Designing an antibody against a CRISPR ring nuclease SSO2081-like protein

How can an antibody grip a surface where acidic side chains, which are costly to strip of water, lie among aromatic rings and exposed strand backbone? That is the problem posed by this site on the target, a CRISPR system ring nuclease SSO2081-like domain-containing protein.

Target sequence: MPGILNPVTAACDQGYVPDEIWVLSNPGVAEYVAKATDRFEVIVDAYGGDADVSVHDLDDETDFPDIIEFYRSTIEAARETGDTIAVDVTPGRKFMSAIAFQAGFKFDADHVFYFHRKAGGYYGQFYAEIPRTATDLIDFKEVL

Starting antibody Fv: VH: QITLKESGPTLVKPTQTLTLTCTVSGFSLLRKNVHWIRQPPGKALEWLGVIQTVGFTKYNAAFMSRLTITKDNSKNQVVLTMNNMDPVDTATYYCARPLSGTKALAYWGQGTLVTVSS VL: DIQMTQSPSSLSASVGDRVTITCKASQDYSNSVAWYQQKPGKAPKLLIYDISTRATGVPDRFSGSGYGTDFTFTISSLQPEDIATYFCQQEFLFRWTFGQGTKLEIK

Modelled complex:
Amino acid sequence: MPGILNPVTAACDQGYVPDEIWVLSNPGVAEYVAKATDRFEVIVDAYGGDADVSVHDLDDETDFPDIIEFYRSTIEAARETGDTIAVDVTPGRKFMSAIAFQAGFKFDADHVFYFHRKAGGYYGQFYAEIPRTATDLIDFKEVL
Amino acid sequence: QITLKESGPTLVKPTQTLTLTCTVSGFSLLRKNVHWIRQPPGKALEWLGVIQTVGFTKYNAAFMSRLTITKDNSKNQVVLTMNNMDPVDTATYYCARPLSGTKALAYWGQGTLVTVSS
Amino acid sequence: DIQMTQSPSSLSASVGDRVTITCKASQDYSNSVAWYQQKPGKAPKLLIYDISTRATGVPDRFSGSGYGTDFTFTISSLQPEDIATYFCQQEFLFRWTFGQGTKLEIK
Repeated sequence: MPGILNPVTAACDQGYVPDEIWVLSNPGVAEYVAKATDRFEVIVDAYGGDADVSVHDLDDETDFPDIIEFYRSTIEAARETGDTIAVDVTPGRKFMSAIAFQAGFKFDADHVFYFHRKAGGYYGQFYAEIPRTATDLIDFKEVL
Repeated sequence: QITLKESGPTLVKPTQTLTLTCTVSGFSLLRKNVHWIRQPPGKALEWLGVIQTVGFTKYNAAFMSRLTITKDNSKNQVVLTMNNMDPVDTATYYCARPLSGTKALAYWGQGTLVTVSS
Repeated sequence: DIQMTQSPSSLSASVGDRVTITCKASQDYSNSVAWYQQKPGKAPKLLIYDISTRATGVPDRFSGSGYGTDFTFTISSLQPEDIATYFCQQEFLFRWTFGQGTKLEIK
């Protein structure tokens, strides 16, 4: 659970408080995603925002055309409305993170975030329990 | 002021296709999801589906073979299309919007009664 | 599929009584539980969301609680204007499920 929540919490703590969060789900993680969406609302509320959470379900985790369309449509919709959009590549399988990373650059998201823990002793802990000096929210759009 | 209003036919014959329009005001369809819910007379509420801001939809499995929800963001309209209507589909149809930052349906239209009869 | 089993189906009580309505979810998946009031000929009105949070303008006599699969809606002191049907609702996997309702009458 921290792996999906901590990037959002870290972004909020840096002043990027989302108004909308889109989550890509598949049958293998559906219950995990369902619980995470409740927590996103609580986290954003704690930072003074109100985030609407939306979910797109894949039939299969390797439906690559649907995965790419998810990122394209969400990023391009944000551009149409003039919104700032960030892609989080922290959670998920390695191939999902690779696709999210490439999609973030290909469709020109404003941010491509990765939540980095500097020490292994904090693995499995929520953001509030980790010293700020032991965390880093990396934005690949800024460092690459 | 946030409003939703359902419009469309009040009488439909069996086998015909129902088309209902939800016209919204006080918010943008680019920012909020819109749901359709129905209620047969004297019975429980039944969630039909949702159209999400980007256009992805989710449907109640019991209806998904004959249900389509679409929208026109520039016209502030969400459209419910339900094929092959039957007398058991007689119900009041509502559109609704969640409260910001939650999944709870805080804003409802007044509803429109659709009777399916010969 | 998530099902919400609501009880009782109907209830008669006197003004001033404490009224309790329960809903049981078929599975323990989500904390997105809401309660609605519906008066005859009207759309549902949201009273409680996220199990226990009162919606804006909802009187203090209305409350919600619950954990796991068991959720409770309470009217601490029934008023004449509380005659209505009450529905619970849960969201899971971005699907909304309503209980069958409780019709509340005043003796």

All structures and outcomes here are predictions from a structural model, and none has been measured. Numbering runs sequentially along each chain, and CDR denotes an antibody binding loop. Each variant is made from the best design so far, initially the starting antibody, and compared with it.

1. Heavy-chain Leu30 in CDR-H1 rests against target Thr81, and light-chain Phe94 in CDR-L3 covers target Val53, Ser54 and Val55. Is heavy-chain L30R with light-chain F94G predicted to bind worse than the starting design? Result: No, better, and both changes are kept. Heavy-chain Arg30 still meets Thr81, while the glycine makes no lasting contact. Light-chain Leu93 now reaches target Val33 and Val55, and heavy-chain Lys58 hydrogen-bonds to the Val55 backbone, although heavy-chain Asn33 loses its bond to target Ser54. Removing the ring may let its neighbours settle closer, but neither change is tested alone.

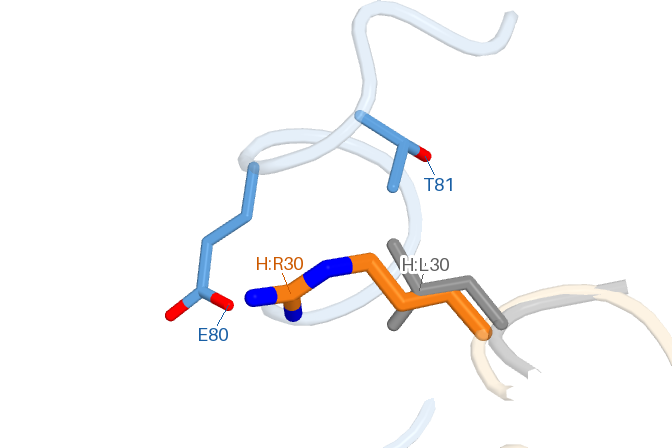
Heavy-chain L30R near target Glu80 and Thr81, with the old side chain gray, the new one orange and target residues blue. In every panel, a dashed line is a polar contact in that particular model; a bond that most other predictions lack is treated as absent in the text.

2. Heavy-chain Gln52 in CDR-H2 lies against target Trp22, and light-chain Asp28 in CDR-L1 grazes target Lys35. Does heavy-chain Q52N with light-chain D28S retain less predicted affinity? Result: Yes, far less, and the pair is dropped. The antibody can no longer be placed reliably. Asparagine may be too short to reach the tryptophan, though the serine could also be responsible.

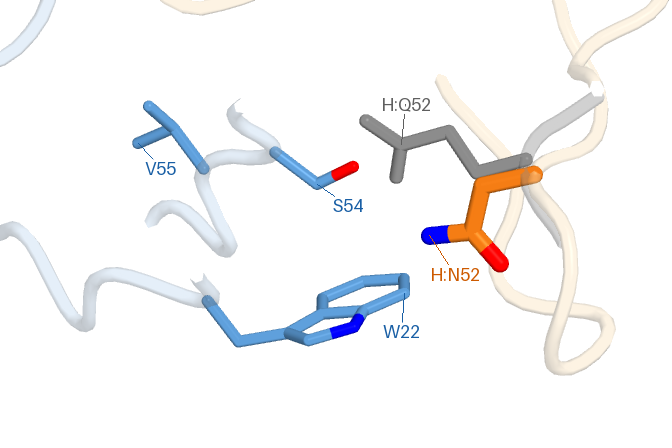
Heavy-chain Q52N beside target Trp22, Ser54 and Val55.

3. Light-chain Trp96 in CDR-L3 has no lasting contact with the target. In the model, does W96F tighten or loosen the complex? Result: It tightens it, and the change is kept. Phenylalanine makes no lasting contact either, while heavy-chain Thr53 loses its bond to target Glu20 and heavy-chain Lys103 its links to target Thr37 and Asp38. The contacts do not explain the gain.

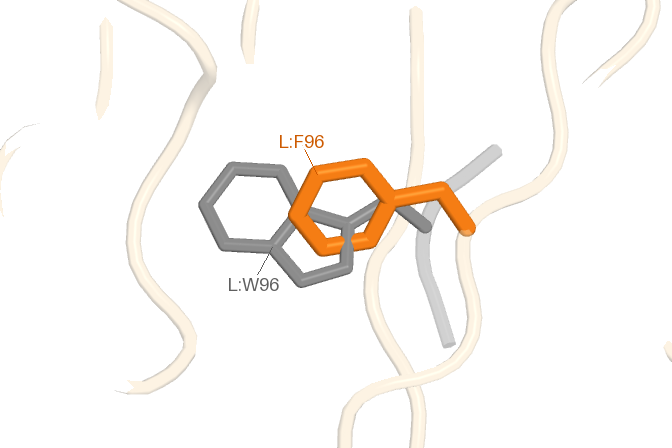
Light-chain W96F, with no target residue near enough to be drawn.

4. Heavy-chain Lys58 in CDR-H2 hydrogen-bonds to the backbone of target Val55 and forms a salt bridge with target Asp57. Is K58V predicted to bind worse than the best design so far? Result: Yes, far worse, so lysine stays. Valine loses both interactions, and a new bond from light-chain Ser32 to target Asp38 does not compensate. This strand probably needs a partner with lysine's reach and positive charge.

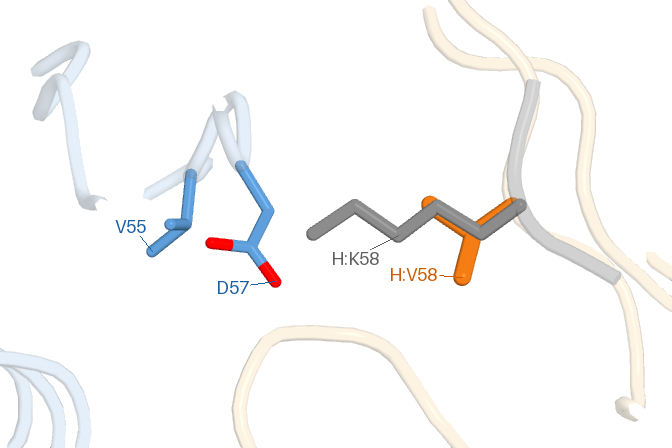
Heavy-chain K58V beside target Val55 and Asp57.

5. The backbone of light-chain Asn31 in CDR-L1 bonds to target Asp38, while light-chain Glu91 in CDR-L3 has no regular partner. Does N31D/E91D retain less predicted affinity? Result: Yes, much less, and neither change is kept. No dependable complex emerges. Adding a negative charge beside Asp38 plausibly causes repulsion, although shortening the glutamate may contribute.

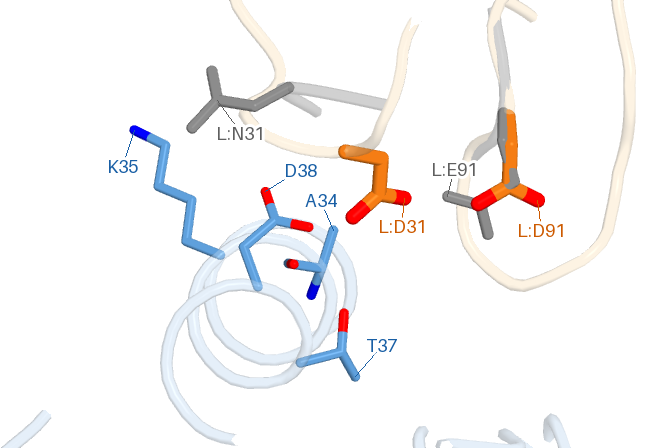
Light-chain N31D/E91D laid onto the earlier design's pose, near target Ala34, Lys35, Thr37 and Asp38.

6. Heavy-chain Arg30 touches target Thr81, and heavy-chain Val54 in CDR-H2 sits against target Trp22 and Thr74. Does R30L/V54P tighten or loosen the modelled complex? Result: It loosens it, and the pair is set aside. Both positions keep their partners, with leucine adding target Glu80 and proline adding target Ser73, so lost contact is not the explanation. Proline may constrain the loop unfavorably, or the arginine's charge may be missed.

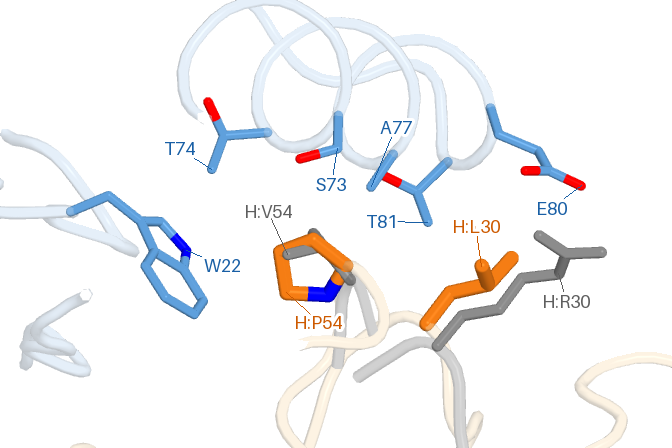
Heavy-chain R30L/V54P with target Trp22, Ser73, Thr74, Glu80 and Thr81.

7. Light-chain Tyr29 in CDR-L1 leans on Glu31 in a target helix. Is Y29V expected to bind worse? Result: No, the two are comparable, and tyrosine stays. Valine touches the same glutamate, suggesting that this contact does not need an aromatic ring.

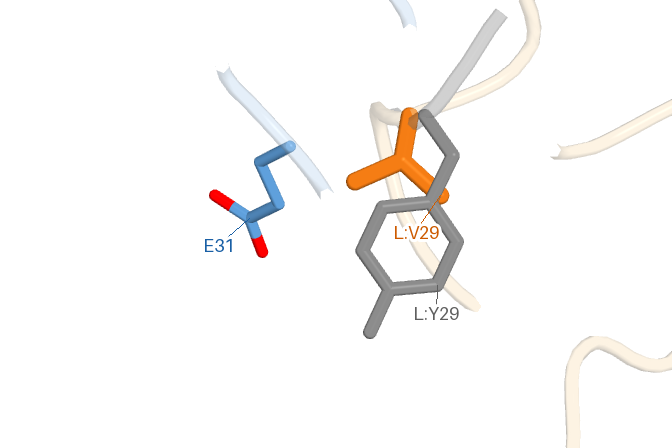
Light-chain Y29V beside target Glu31.

8. Heavy-chain Ser100 in CDR-H3 contacts target Asp52, and light-chain Ser30 in CDR-L1 brushes target Asp38. Does heavy-chain S100H with light-chain S30T retain less predicted affinity? Result: No, about the same, and the pair is not adopted. Histidine hydrogen-bonds to target Asp50 and Asp52, while threonine has no lasting contact. The new bonds may only repay the cost of displacing water from these acids, or the changes may offset each other.

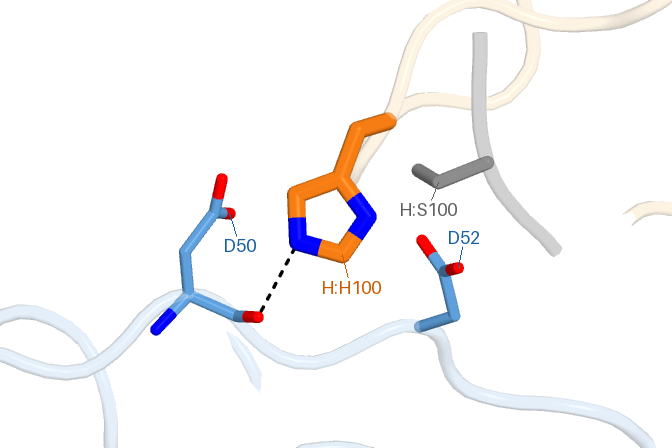
Heavy-chain S100H beside target Asp50 and Asp52.

9. Heavy-chain Gly101 in CDR-H3 skims the target strand at Asp52, Val53 and Ser54. In the model, does G101Y tighten or loosen the complex? Result: It loosens it greatly, so glycine stays. The variant has no reliable placement. The loop probably passes too close to the strand to fit a ring, or needs a backbone shape that glycine adopts most easily.

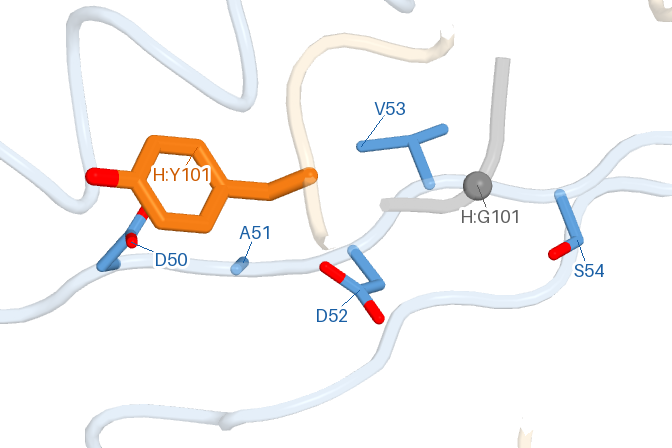
Heavy-chain G101Y laid onto the earlier design's pose, beside target Asp50 through Ser54.

10. Heavy-chain Arg31 in CDR-H1 forms salt bridges with target Glu20 and Asp83 and touches Thr81, while heavy-chain Gly101 lies along the target strand. Is R31K/G101F predicted to bind worse? Result: Yes, far worse, and both changes are discarded. How this variant would sit is uncertain. Lysine preserves the charge, so another ring in place of glycine is the likelier cause.

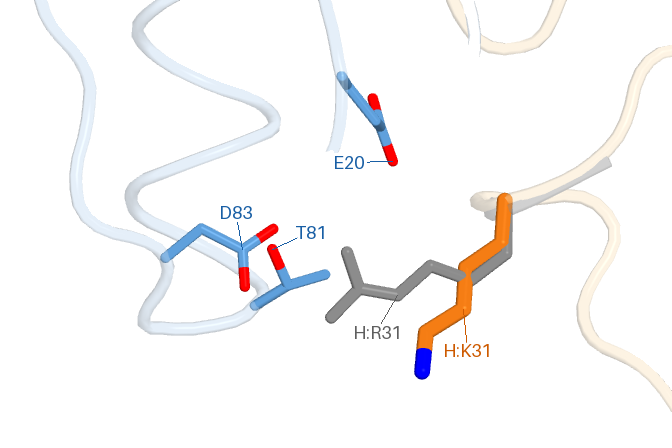
Heavy-chain R31K laid onto the earlier design's pose, near target Glu20, Thr81 and Asp83.

11. Heavy-chain Gly101 lightly meets the target strand, and light-chain Phe92 in CDR-L3 covers Ala30 and Ala34 on a target helix. Does heavy-chain G101T with light-chain F92H retain less predicted affinity? Result: Yes, far less, and the pair is dropped. The model finds no convincing arrangement. Branched threonine may crowd the strand, and polar histidine may suit the alanines poorly, but these effects cannot be separated.

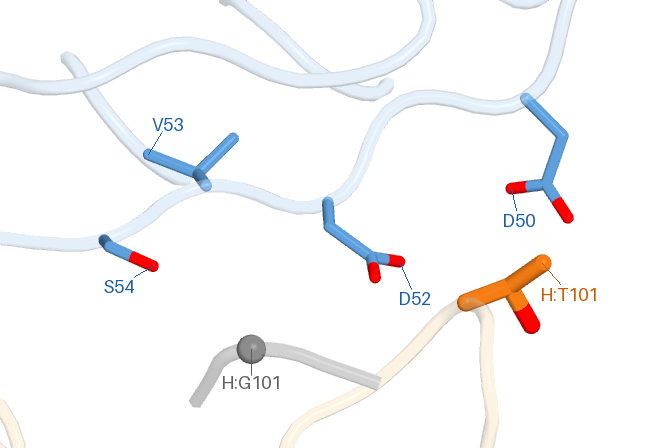
Heavy-chain G101T laid onto the earlier design's pose, near target Asp50, Asp52, Val53 and Ser54.

12. Heavy-chain Asn33 in CDR-H1 currently has no stable target partner, and heavy-chain Val54 touches target Trp22 and Thr74. Does N33K/V54A tighten or loosen the modelled complex? Result: It tightens it, and this becomes the best design so far. Lysine hydrogen-bonds to target Ser54 and the Val53 backbone, while alanine keeps valine's partners. Heavy-chain Thr53 regains its bond to target Glu20, and heavy-chain Lys103 its salt bridge with target Asp38. A longer hydrogen-bond donor, less bulk beside the tryptophan, or both may improve the fit.

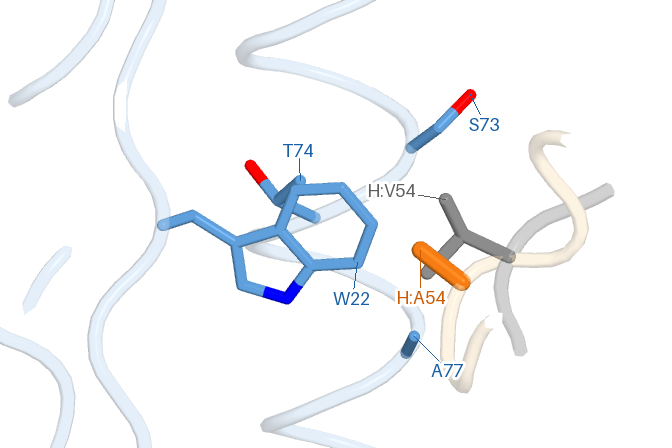
Heavy-chain V54A with target Trp22, Ser73, Thr74 and Ala77.

13. Heavy-chain Phe56 in CDR-H2 nestles among target Trp22, His56, Phe70 and Ser73, while heavy-chain Ser100 just reaches target Asp50 and Asp52. Is F56S/S100N expected to bind worse? Result: Yes, much worse, and neither change is kept. No trustworthy structure results. Serine probably leaves the aromatic patch uncovered, although the asparagine may share the blame.

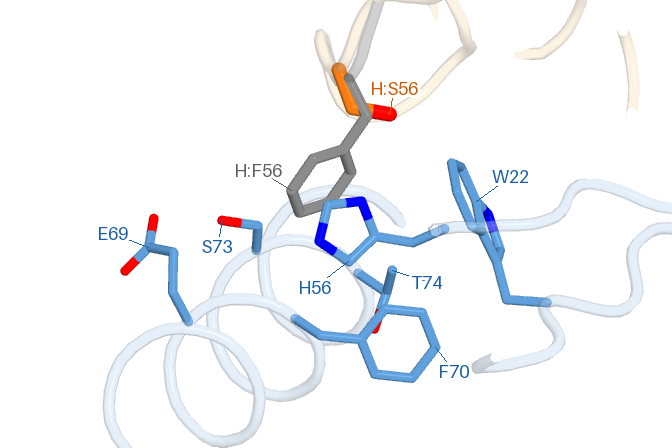
Heavy-chain F56S laid onto the earlier design's pose, among target Trp22, His56, Phe70 and Ser73.

14. Heavy-chain Arg31 now touches target Thr81 and pairs with Asp83, and light-chain Arg95 in CDR-L3 pairs with target Asp57. Does heavy-chain R31K with light-chain R95S retain less predicted affinity? Result: No, about the same, and both arginines stay. Lysine preserves the heavy-chain contacts, which supports suspecting G101F in variant 10. Serine gives up the Asp57 salt bridge, perhaps tolerably because heavy-chain Lys58 still serves that acid and now also rests against target Val55.

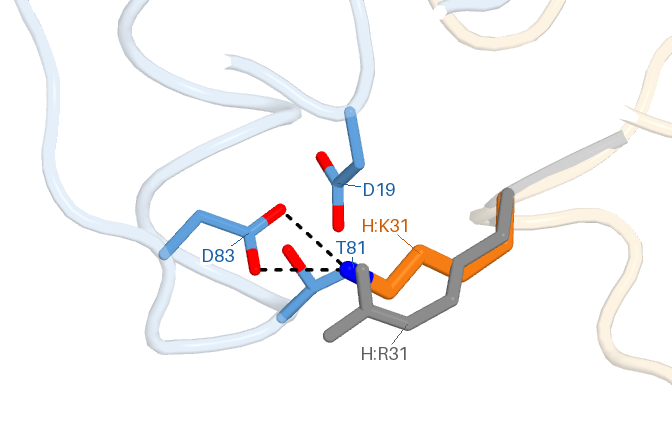
Heavy-chain R31K near target Asp19, Thr81 and Asp83.

15. Heavy-chain Arg30 meets target Thr81, and heavy-chain Lys33 bonds to target Val53 and Ser54. In the model, does R30L/K33S tighten or loosen the complex? Result: Neither appreciably, and the pair is not carried forward. Serine loses the strand bonds, and heavy-chain Lys103 its bridge to target Asp38, while leucine adds target Glu80 and heavy-chain Ala54 adds target Ser73. Extra packing may balance the losses. This hints that alanine matters in variant 12 and proline in variant 6, without isolating either.

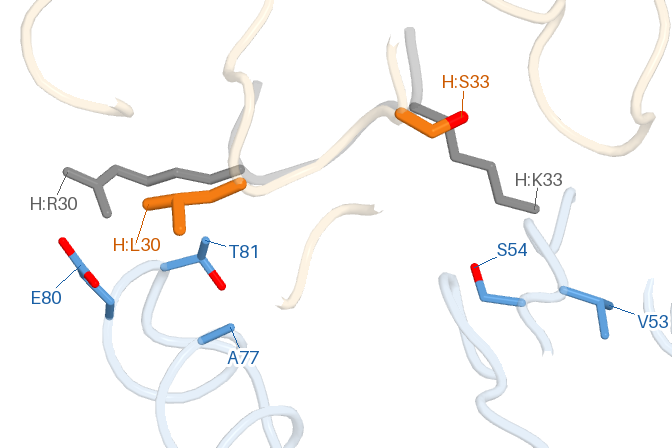
Heavy-chain R30L/K33S with target Val53, Ser54, Glu80 and Thr81.

16. Light-chain Tyr29 still lies against target Glu31. Is Y29F predicted to bind worse than the best design so far? Result: No, they are comparable, and tyrosine remains. Phenylalanine keeps the contact, and heavy-chain Lys103 gains packing against target Glu41. As with valine, the hydroxyl seems dispensable.

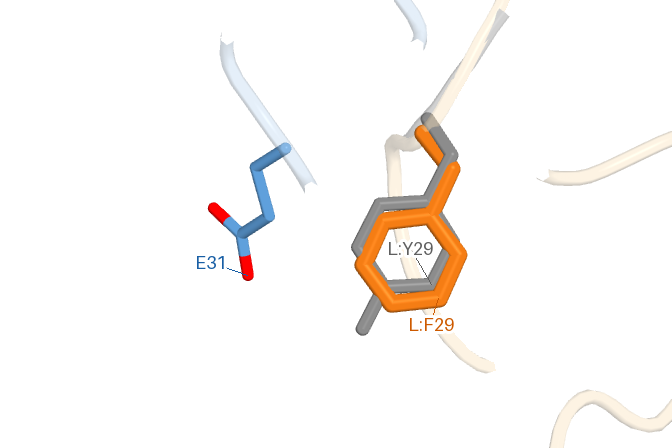
Light-chain Y29F beside target Glu31.

17. Heavy-chain Arg31 contacts target Thr81 and Asp83, and light-chain Ser30 grazes target Asp38. Does heavy-chain R31N with light-chain S30F retain less predicted affinity? Result: Yes, far less, and the pair is rejected. The model cannot settle on a binding position. Neutral asparagine cannot form the salt bridge, and phenylalanine may crowd the target helix, so either could account for the loss.

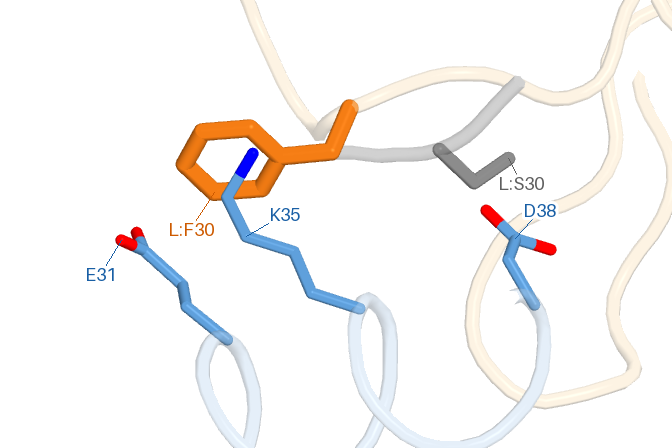
Light-chain S30F laid onto the earlier design's pose, near target Glu31, Lys35 and Asp38.

The best design overall is variant 12, which carries heavy-chain L30R/N33K/V54A and light-chain F94G/W96F. It is predicted to bind far better than the starting antibody, and its interface is modelled with confidence.

Final design: VH: QITLKESGPTLVKPTQTLTLTCTVSGFSLRRKKVHWIRQPPGKALEWLGVIQTAGFTKYNAAFMSRLTITKDNSKNQVVLTMNNMDPVDTATYYCARPLSGTKALAYWGQGTLVTVSS VL: DIQMTQSPSSLSASVGDRVTITCKASQDYSNSVAWYQQKPGKAPKLLIYDISTRATGVPDRFSGSGYGTDFTFTISSLQPEDIATYFCQQEFLGRFTFGQGTKLEIK

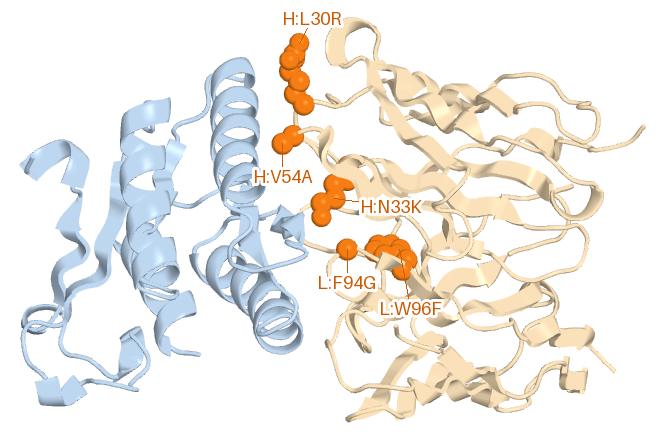
The whole final complex, with the target pale blue, the antibody pale orange and side chains that differ from the start as orange spheres.

What does this target want from a binder? The clearest predictions, from single changes, favor a long, positive side chain at heavy-chain 58, reaching target Asp57 and the Val55 backbone, and glycine at heavy-chain 101 beside the same strand. Paired changes suggest keeping aromatic heavy-chain Phe56 and the longer amide of heavy-chain Gln52 against target Trp22, and a positive residue at heavy-chain 31 for target Asp83. Less certainly, they support light-chain Phe92 over the target's helical alanines. Heavy-chain Lys32 and Lys103 also pair with target acids in the model, though neither is varied.

The predictions also favor less bulk in places: phenylalanine at light-chain 96 and, each alongside another change, glycine at light-chain 94 and alanine at heavy-chain 54. Light-chain 29 accepts valine or phenylalanine without benefit. The model argues against a larger residue at heavy-chain 101 and, on paired evidence, against aspartate at light-chain 31, a ring at light-chain 30 and proline at heavy-chain 54. Added contacts alone are a poor guide to predicted affinity, which here seems to depend on matching the target's charges, covering its aromatic patch and leaving the loops room to approach.